The target is an NYN domain-containing protein from Actinomycetes.

Target sequence: MNGKFTSLRSHRAIHLIDAENLVGGPVLSRLDVVRLRDAYSTSVPVGPMDHIVVATAHNSLLSVGAEWRGIRHEMRSGKDGADICLAEIVVYEHLAERFESIFIGSGDGGLAPFAAHLASQGASVTAVSRIGSLSPRMRLAASNIIYLDRPNVAAAMAS

Starting binder: GSEERKRLKKLAKKVMKEQGAEDLDIDELVDLHTKFMPPMGEPSVEEKAENLSLLVKVMRRHQ

Backbone model:
């Protein structure tokens, strides 16, 4: 690392990722994780000081650990899914005080109140979603939208 | 106001009962709901219940 930083931003982002939501199904293999990791990092600007939180089912933990290094793993519990894991972080971890930018890797409308609150606190909130999967509530709550299933994502993944 | 909070507490008690979560602090739940409900027009009773239900699960996970 050359230690060079852009003077435009010294602040950092946090990424709250619902792995199964972004994939559109279970994340079972290391290949599933590689595909998600690569699609995400190609489409979403991830800075060197960014915190990445990935919520997965318990049976995905080893695959995520093997293929997505340096991230915070959260296991969803039972039927309540990743929304509850991620919402807990928003409710209790004071994200807008700690991060200028917040990326929510889910199109789920259940997270929209949390996105709206973070935006009201002055954070830049970007929803990251599969094309066609972004709930109307999340679209209204987020400041910005990034879609993963665009043609550019497929081309980048082929490299 | 005070009347809106009373109505919200009634709905919250119903949601807590349905989930077997009557041990939670209802005032904390109502406060979180107020904080994390989007400032949209007039949310339906179903939308309020959905948000309360999610927050009940968040509070239980955090304990």
């Amino acid at each position: 690392m050359n230690g060079k930083f852009t003077s435009l931003r010294s602040h950092r982002a946090i990424h709250l990722i619902d792995a199964e939501n972004l994939v559109g199904g279970p994340v079972l293999s290391r290949l599933d994780v590689v595909r998600l990791r690569d699609a995400y990092s190609t489409s979403v600007p991830v800075g060197p000081m960014d915190h990445i939180v990935v919520a997965t089912a318990h049976n995905s933990l080893l695959s995520v650990g093997a293929e997505w290094r340096g991230i915070r793993h959260e296991m969803r519990s039972g039927k309540d899914g990743a929304d509850i894991c991620l919402a807990e972080i928003v409710v209790y971890e004071h994200l807008a005080e700690r991060f200028e930018s917040i990326f929510i890797g889910s199109g789920d409308g259940g997270l929209a109140p949390f996105a709206a609150h973070l935006a009201s606190q002055g954070a830049s909130v970007t929803a990251v979603s599969r094309i066609g999967s972004l709930s109307p509530r999340m679209r209204l709550a987020a400041s910005n939208i990034i879609y993963l299933d665009r043609p550019n994502v497929a081309a980048a993944m082929a490299s | 106001g005070s009347e809106e909070r009373k109505r919200l507490k009634k709905l919250a008690k119903k949601v807590m009962k349905e989930q077997g979560a009557e041990d939670l602090d209802i005032d904390e739940l109502v406060d979180l709901h107020t904080k994390f409900m989007p400032p949209m027009g007039e949310p339906s009773v179903e939308e309020k219940a959905e948000n309360l239900s999610l927050l009940v699960k968040v509070m239980r996970r955090h304990q």

All structures and effects on binding described here are a model's predictions, presumably reasonable but not measured.

## Mutant 1: Lys57Arg + His62Asn

Both substitutions fall in the binder's third helix. Lys57 rests against target Asp80 and Ile84, while His62 hydrogen-bonds to target Glu88 and contacts Tyr92.

The pair is predicted to be deleterious. Arg57 forms a salt bridge with Asp80 and a hydrogen bond to the backbone of target Lys79, but approaches the target's positive Arg76. Asn62 keeps Tyr92 and loses Glu88. Either the repulsion or the lost bond could be responsible.

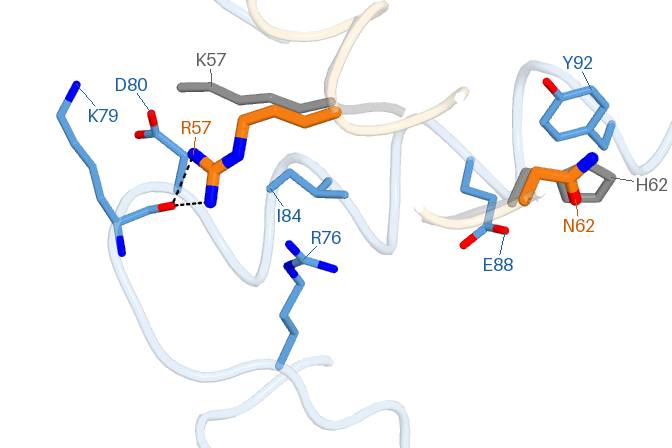
Lys57Arg + His62Asn near target Arg76, Asp80, Glu88 and Tyr92, with old side chains gray, new ones orange and the target's residues blue. Each close-up shows one of several predicted models, with close polar atoms joined by dashes; a bond that most other predictions lack is treated as absent in the text.

## Mutant 2: Asn51Leu + Val58Lys + Arg61Ile

Along the third helix, Asn51 grazes target Pro113, and Val58 sits against Ala87, Glu88 and Val91. Arg61 forms salt bridges with target Glu74 and Glu88, and hydrogen bonds with Ser77 and the Met75 backbone.

The predicted effect is strongly negative, and no reliable complex emerges. Lysine may fit poorly in valine's largely nonpolar site, though the substitutions cannot be judged separately.

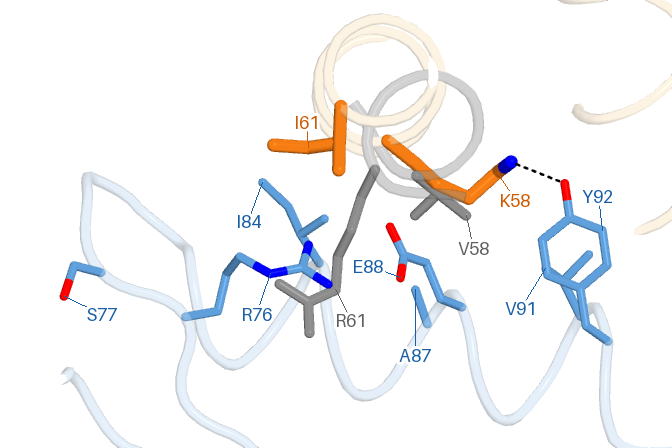
Val58Lys + Arg61Ile beside target Ile84, Ala87, Glu88 and Val91.

## Mutant 3: Phe36Arg + Met59Phe

Phe36, in the second helix, lies against target Val91, Phe114 and His117. Met59, in the third, only brushes target Tyr92.

This mutant is predicted to be highly deleterious, with no dependable binding arrangement. Exchanging an aromatic ring for a charged group on a hydrophobic patch is the likelier cause.

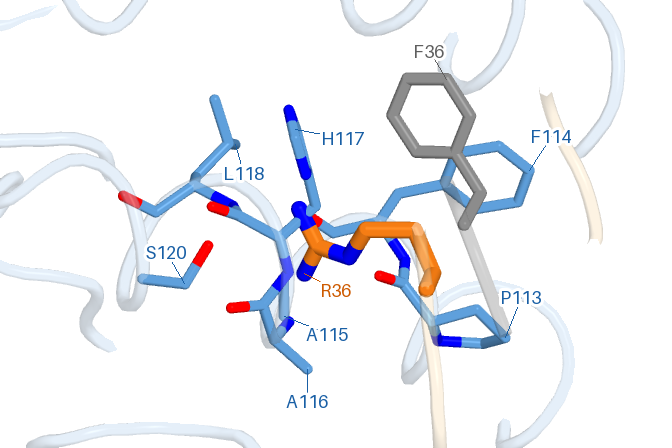
Phe36Arg, superimposed on the earlier design's pose, near target Pro113, Phe114 and His117.

## Mutant 4: Phe36Thr + Met59Val + His62Asp

These substitutions replace the ring on target Val91, Phe114 and His117, the methionine near Tyr92 and the histidine bonded to Glu88.

The predicted effect is again strongly negative, leaving the binder's placement uncertain. Threonine is probably too small to cover the patch, and aspartate would bring negative charge toward Glu88.

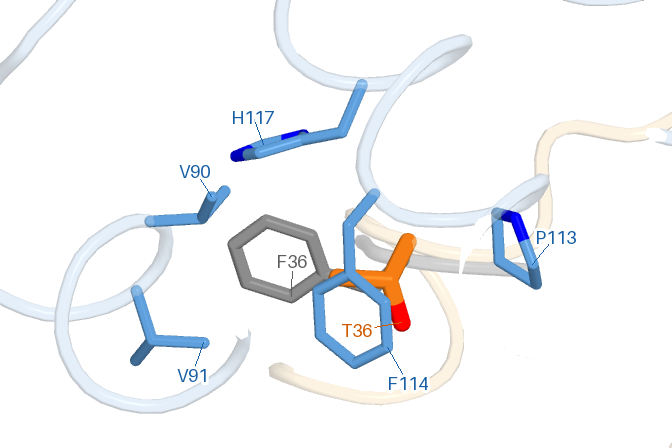
Phe36Thr amid target Val91, Phe114 and His117.

## Mutant 5: Asp27Glu + Arg61Ala

Asp27, in the second helix, has no lasting contact with the target. Arg61 holds its polar network with target Glu74, Met75, Ser77 and Glu88.

The combination is predicted to be beneficial and becomes the best design so far. Glu27 stays clear of the target, Ala61 only skims Arg76, Ile84 and Glu88, and binder Leu54 gains contact with target Asp83. The arginine's network is evidently dispensable, perhaps because desolvating and ordering a long, charged side chain offsets its bonds. Neither substitution can be credited alone.

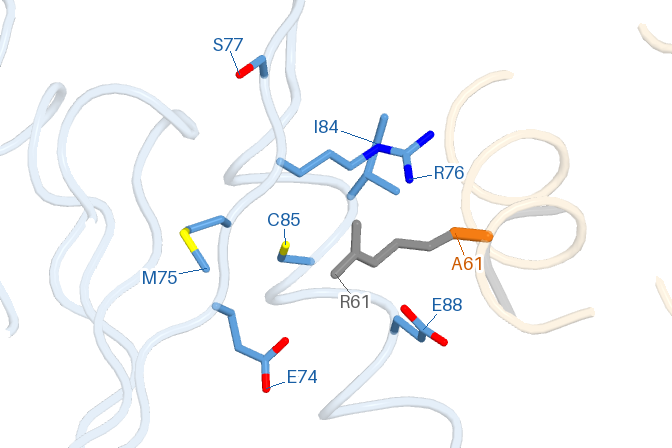
Arg61Ala among target Glu74, Arg76, Ser77, Ile84 and Glu88.

## Mutant 6: Leu54Met + Ala61Arg + His62Arg

In the third helix, Leu54 nestles against target Asp83, Ile84 and Phe114. Ala61 makes only glancing contact, and His62 bonds to Glu88.

The changes are predicted to be neutral and are not kept. Met54 retains leucine's partners and reaches target Gly110 and Leu111, Arg61 rebuilds its network, and Arg62 forms a salt bridge with Glu88. Both 54 and 62 appear to tolerate replacements that preserve their roles, but the added contacts bring no net gain.

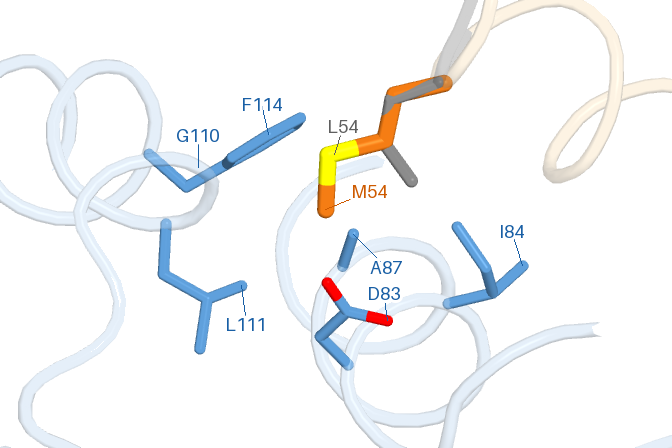
Leu54Met beside target Asp83, Ile84, Gly110, Leu111 and Phe114.

## Mutant 7: Phe36His + Ala61Glu

Phe36 covers target Val91, Phe114 and His117, while Ala61 lies close to Glu88.

A large negative effect is predicted, and the model cannot place the binder with confidence. Histidine offers a smaller, more polar ring, and glutamate would face the acidic Glu74 and Glu88. Both may contribute.

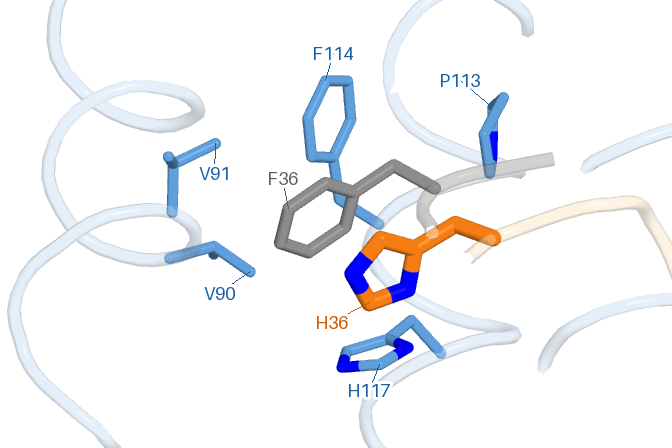
Phe36His, overlaid on the earlier design's pose, near target Val91, Phe114 and His117.

## Mutant 8: Leu54Tyr + Val58Asn

Leu54 and Val58, a helical turn apart, share target Ile84. The leucine also meets Asp83 and Phe114, and the valine Ala87 and Glu88.

The pair is predicted to be severely deleterious and yields no trustworthy pose. Tyrosine may crowd the site, while asparagine would bury a polar amide.

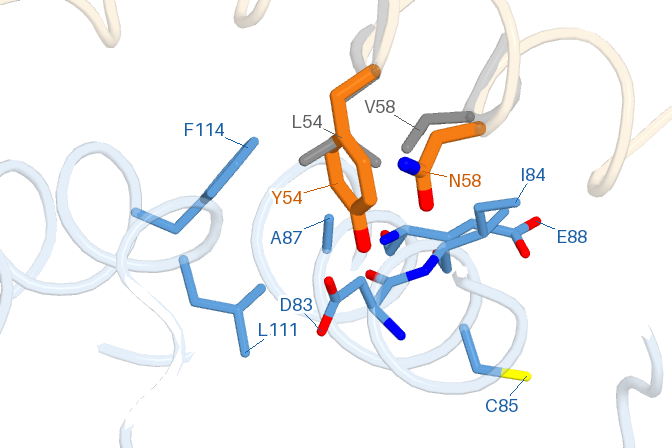
Leu54Tyr + Val58Asn, set onto the earlier design's pose, near target Ile84, Ala87 and Phe114.

## Mutant 9: Met37Leu + Glu47Lys + Met59Leu

The original residues make only light contacts: the loop residue Met37 with target Pro113, and the third helix's Glu47 and Met59 with Arg137 and Tyr92, respectively.

The predicted effect is strongly negative, with no settled binding mode. Reversing the charge beside Arg137 is a plausible cause, although the methionines may matter in ways their slight contacts do not reveal.

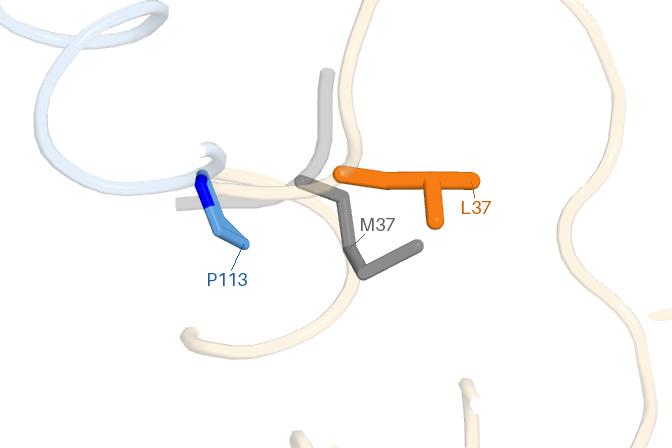
Met37Leu next to target Pro113.

## Mutant 10: Glu47Arg + Leu54His + Ala61Lys

Glu47 sits near target Arg137, Leu54 contacts Asp83, Ile84 and Phe114, and Ala61 skims Glu88.

Together the substitutions are predicted to be deleterious. Arg47 meets the like charge of Arg137, and His54 hydrogen-bonds to the backbone of target Gly110 but gives up Asp83 and Phe114. These costs seem to outweigh a new salt bridge between Lys61 and Glu88.

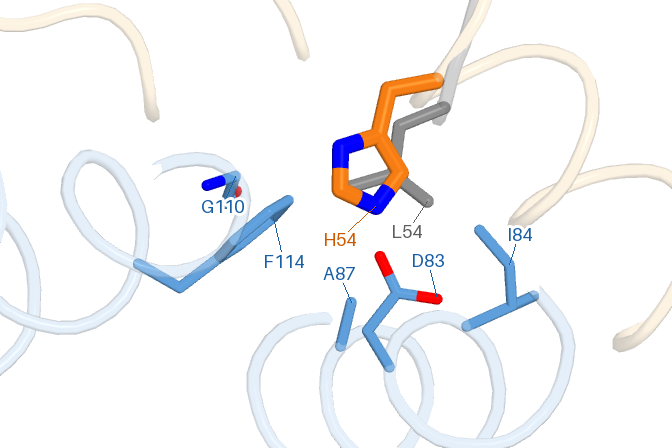
Leu54His near target Ile84, Gly110 and Phe114.

## Mutant 11: Arg7Glu + Pro39Gly

Neither Arg7, in the first helix, nor Pro39, in the loop after the second, steadily touches the target.

The outcome is predicted to be neutral, so the best design so far stands. Gly39 grazes target Ala116, binder Met37 and Met40 settle against Pro113, and Met40 also meets Ala112. A looser loop may allow these contacts at some cost in rigidity.

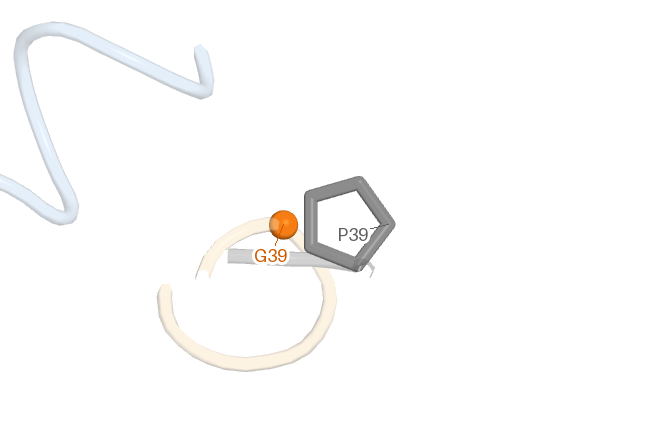
Pro39Gly, with no target residue close enough to be drawn.

## Mutant 12: Lys35Phe + Glu47Asp + Lys57Arg

Lys35, in the second helix, leans on target His117 and hydrogen-bonds to it through the backbone. Glu47 borders Arg137, and Lys57 now forms a salt bridge with Asp80.

The model predicts a strongly negative effect. Phe35 preserves the His117 contacts and Arg57 the salt bridge, but the shorter Asp47 no longer reaches Arg137, and binder Leu54 loses Asp83. These modest shifts do not readily explain so large a drop.

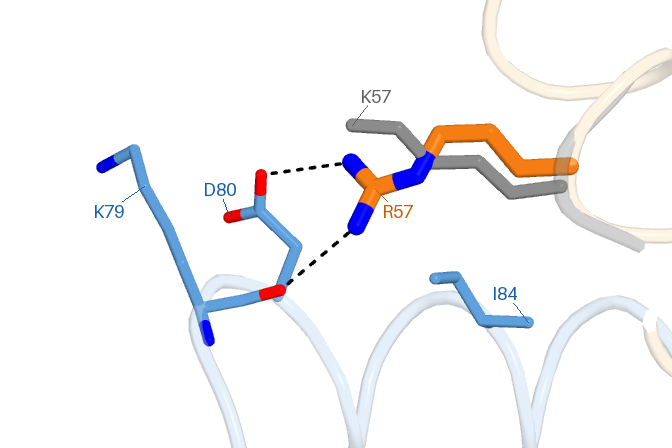
Lys57Arg beside target Lys79, Asp80 and Ile84.

## Mutant 13: Glu28Gln + Lys35Ser

In the second helix, Glu28 lightly touches target Tyr92, and Lys35 lies against His117.

This pair is predicted to be highly deleterious. Gln28 still brushes Tyr92, and Ser35 keeps the backbone hydrogen bond but loses the packing on His117. That loss may matter, as may serine's weaker preference for helices, although the previous mutant fares badly with the packing intact.

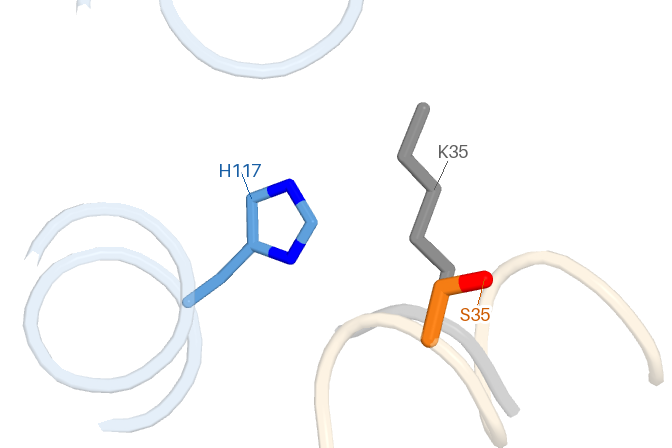
Lys35Ser next to target His117.

## Mutant 14: Phe36Gln + Glu50Leu

Phe36 spans target Val91, Phe114 and His117, and Glu50, in the third helix, just reaches Arg137.

The predicted effect is negative. Gln36 contacts Pro113 and Phe114 but leaves Val91 and His117, while Leu50 has no steady partner. Poorer hydrophobic coverage and the loss of an acid near Arg137 are both plausible reasons.

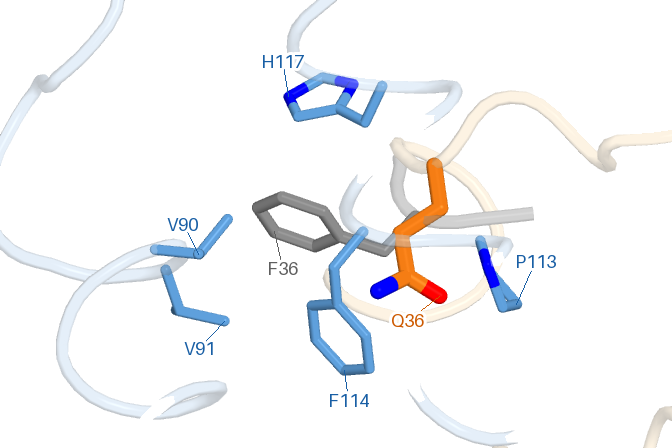
Phe36Gln among target Val91, Pro113, Phe114 and His117.

## Mutant 15: Lys57Ile + His62Met

Lys57 pairs with target Asp80 and rests on Ile84. His62 bonds to Glu88 and rests on Tyr92.

The substitutions are predicted to be severely deleterious, and no convincing complex forms. Neither nonpolar replacement can partner a carboxylate, which suggests that at least one of these polar links helps position the helix.

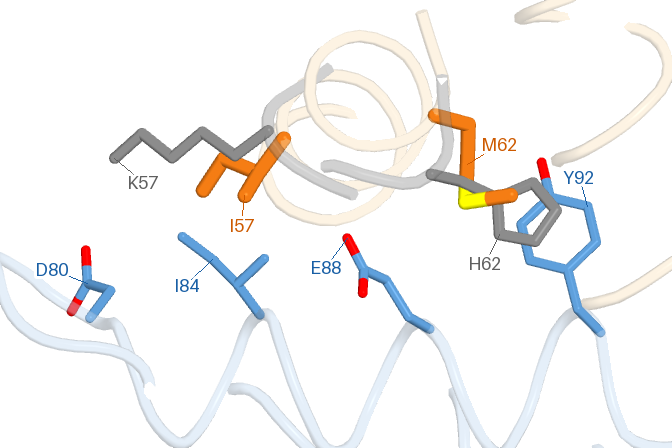
Lys57Ile + His62Met near target Asp80, Ile84, Glu88 and Tyr92.

## Mutant 16: Glu47Lys + Leu55Val

Glu47 lies beside target Arg137, and Leu55, also in the third helix, presses on Phe114.

Here the predicted effect is large and negative. Lys47 brings positive charge close to Arg137, and Val55 falls short of Phe114. Binder Leu54 also loses Asp83, and Val58 loses Ile84, suggesting that repulsion, the shorter side chain or both unsettle the helix.

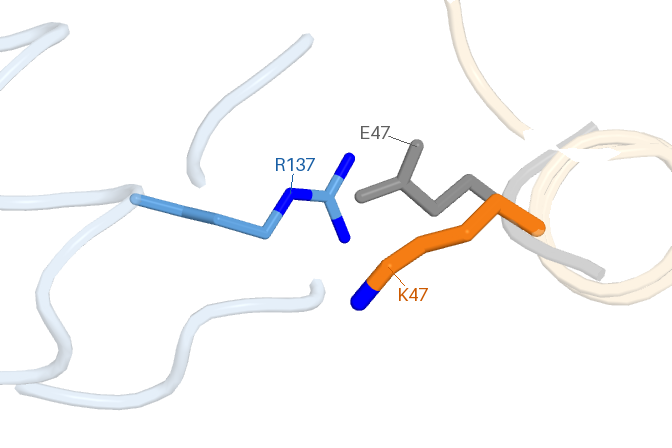
Glu47Lys next to target Arg137.

## Mutant 17: Leu32Met + Phe36Leu

Leu32 and Phe36, on one face of the second helix, both touch target Val91, and the ring extends to Phe114 and His117.

Though conservative, the changes are predicted to be deleterious. Met32 keeps Val91, whereas Leu36 retains only Phe114 and His117. Hydrophobicity alone seems insufficient at 36, where the ring's breadth probably matters.

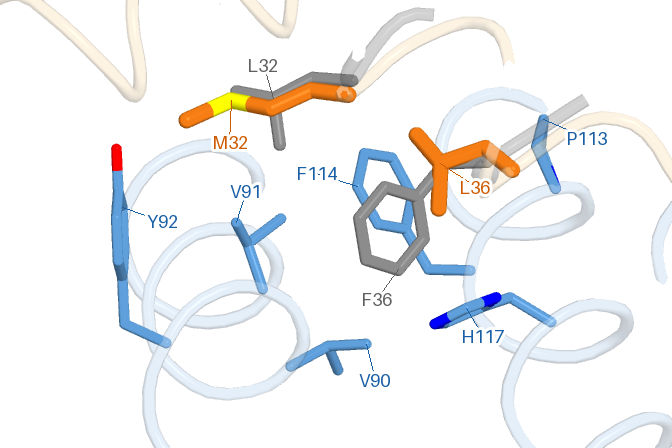
Leu32Met + Phe36Leu beside target Val91, Phe114 and His117.

## Mutant 18: Arg7Glu + Glu42Lys + Asn51Thr

Arg7 and the loop residue Glu42 have no steady target partners. Asn51 grazes target Pro113 and Phe114.

The predicted effect is positive, and all these substitutions join Asp27Glu + Arg61Ala in the best design so far. Glu7 and Lys42 remain off the interface, Thr51 skims Pro113, and binder Met37 packs against Pro113. That last contact also appears in poorer mutants, so the contacts leave the gain unexplained.

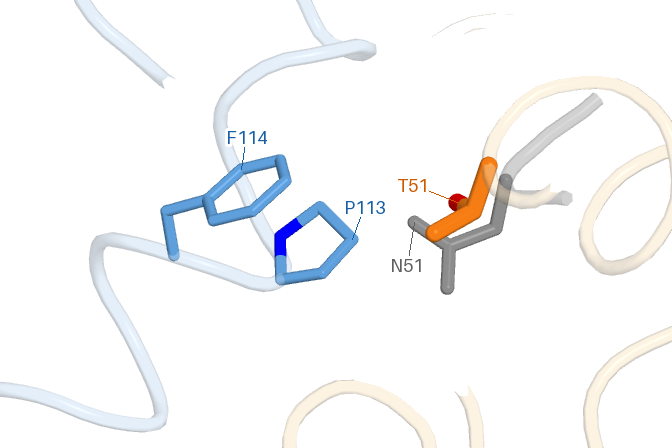
Asn51Thr near target Pro113 and Phe114.

## Mutant 19: Leu8Val + Pro39Gly

Leu8, in the first helix, and Pro39, in the loop, make no lasting target contact.

The mutant is predicted to be deleterious and is set aside. Neither new residue engages the target, so the cause may lie in the binder's fold. Pro39Gly appears earlier in a neutral pair, which casts some suspicion on valine, a poorer helix former than leucine.

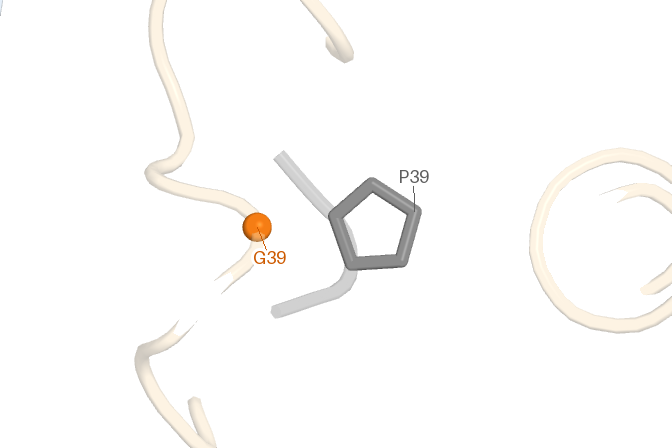
Pro39Gly, without any target residue near enough to show.

## What the predictions favor

The best design overall is mutant 18, carrying Arg7Glu + Asp27Glu + Glu42Lys + Asn51Thr + Arg61Ala. It is predicted to bind far better than the starting design, with a confidently modelled interface.

Final binder: GSEERKELKKLAKKVMKEQGAEDLDIEELVDLHTKFMPPMGKPSVEEKAETLSLLVKVMRAHQ

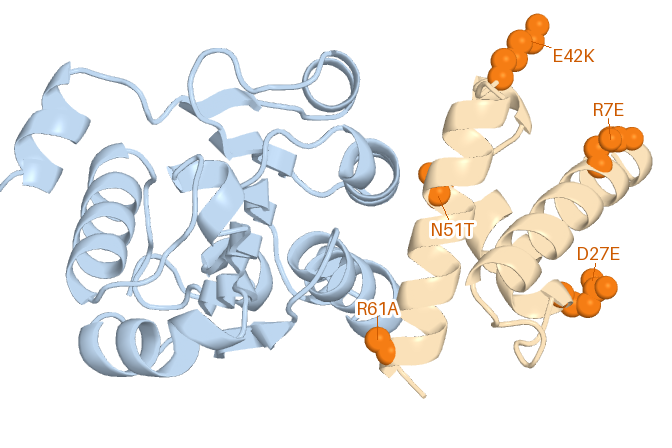
The final complex, with the target pale blue, the binder pale orange and side chains that differ from the start as orange spheres.

The predictions favor a hydrophobic center covering target Ile84, Ala87, Val91 and Phe114. On the binder, that means phenylalanine at 36, leucine or possibly methionine at 54, leucine at 32 and 55, and valine at 58, with Met37 against target Pro113.

Around this center, the favored binder residues are Lys35 on target His117, Lys57 paired with Asp80, and histidine or possibly arginine at 62 bonded to Glu88. Glu47 and Glu50 both form salt bridges with target Arg137 in the final model. Alanine suffices at 61.

Because the substitutions come in groups, the warnings are inferences: avoid polar or smaller residues in the center, positive charge near target Arg137, acids facing Glu88, and nonpolar replacements at binder positions 57 and 62.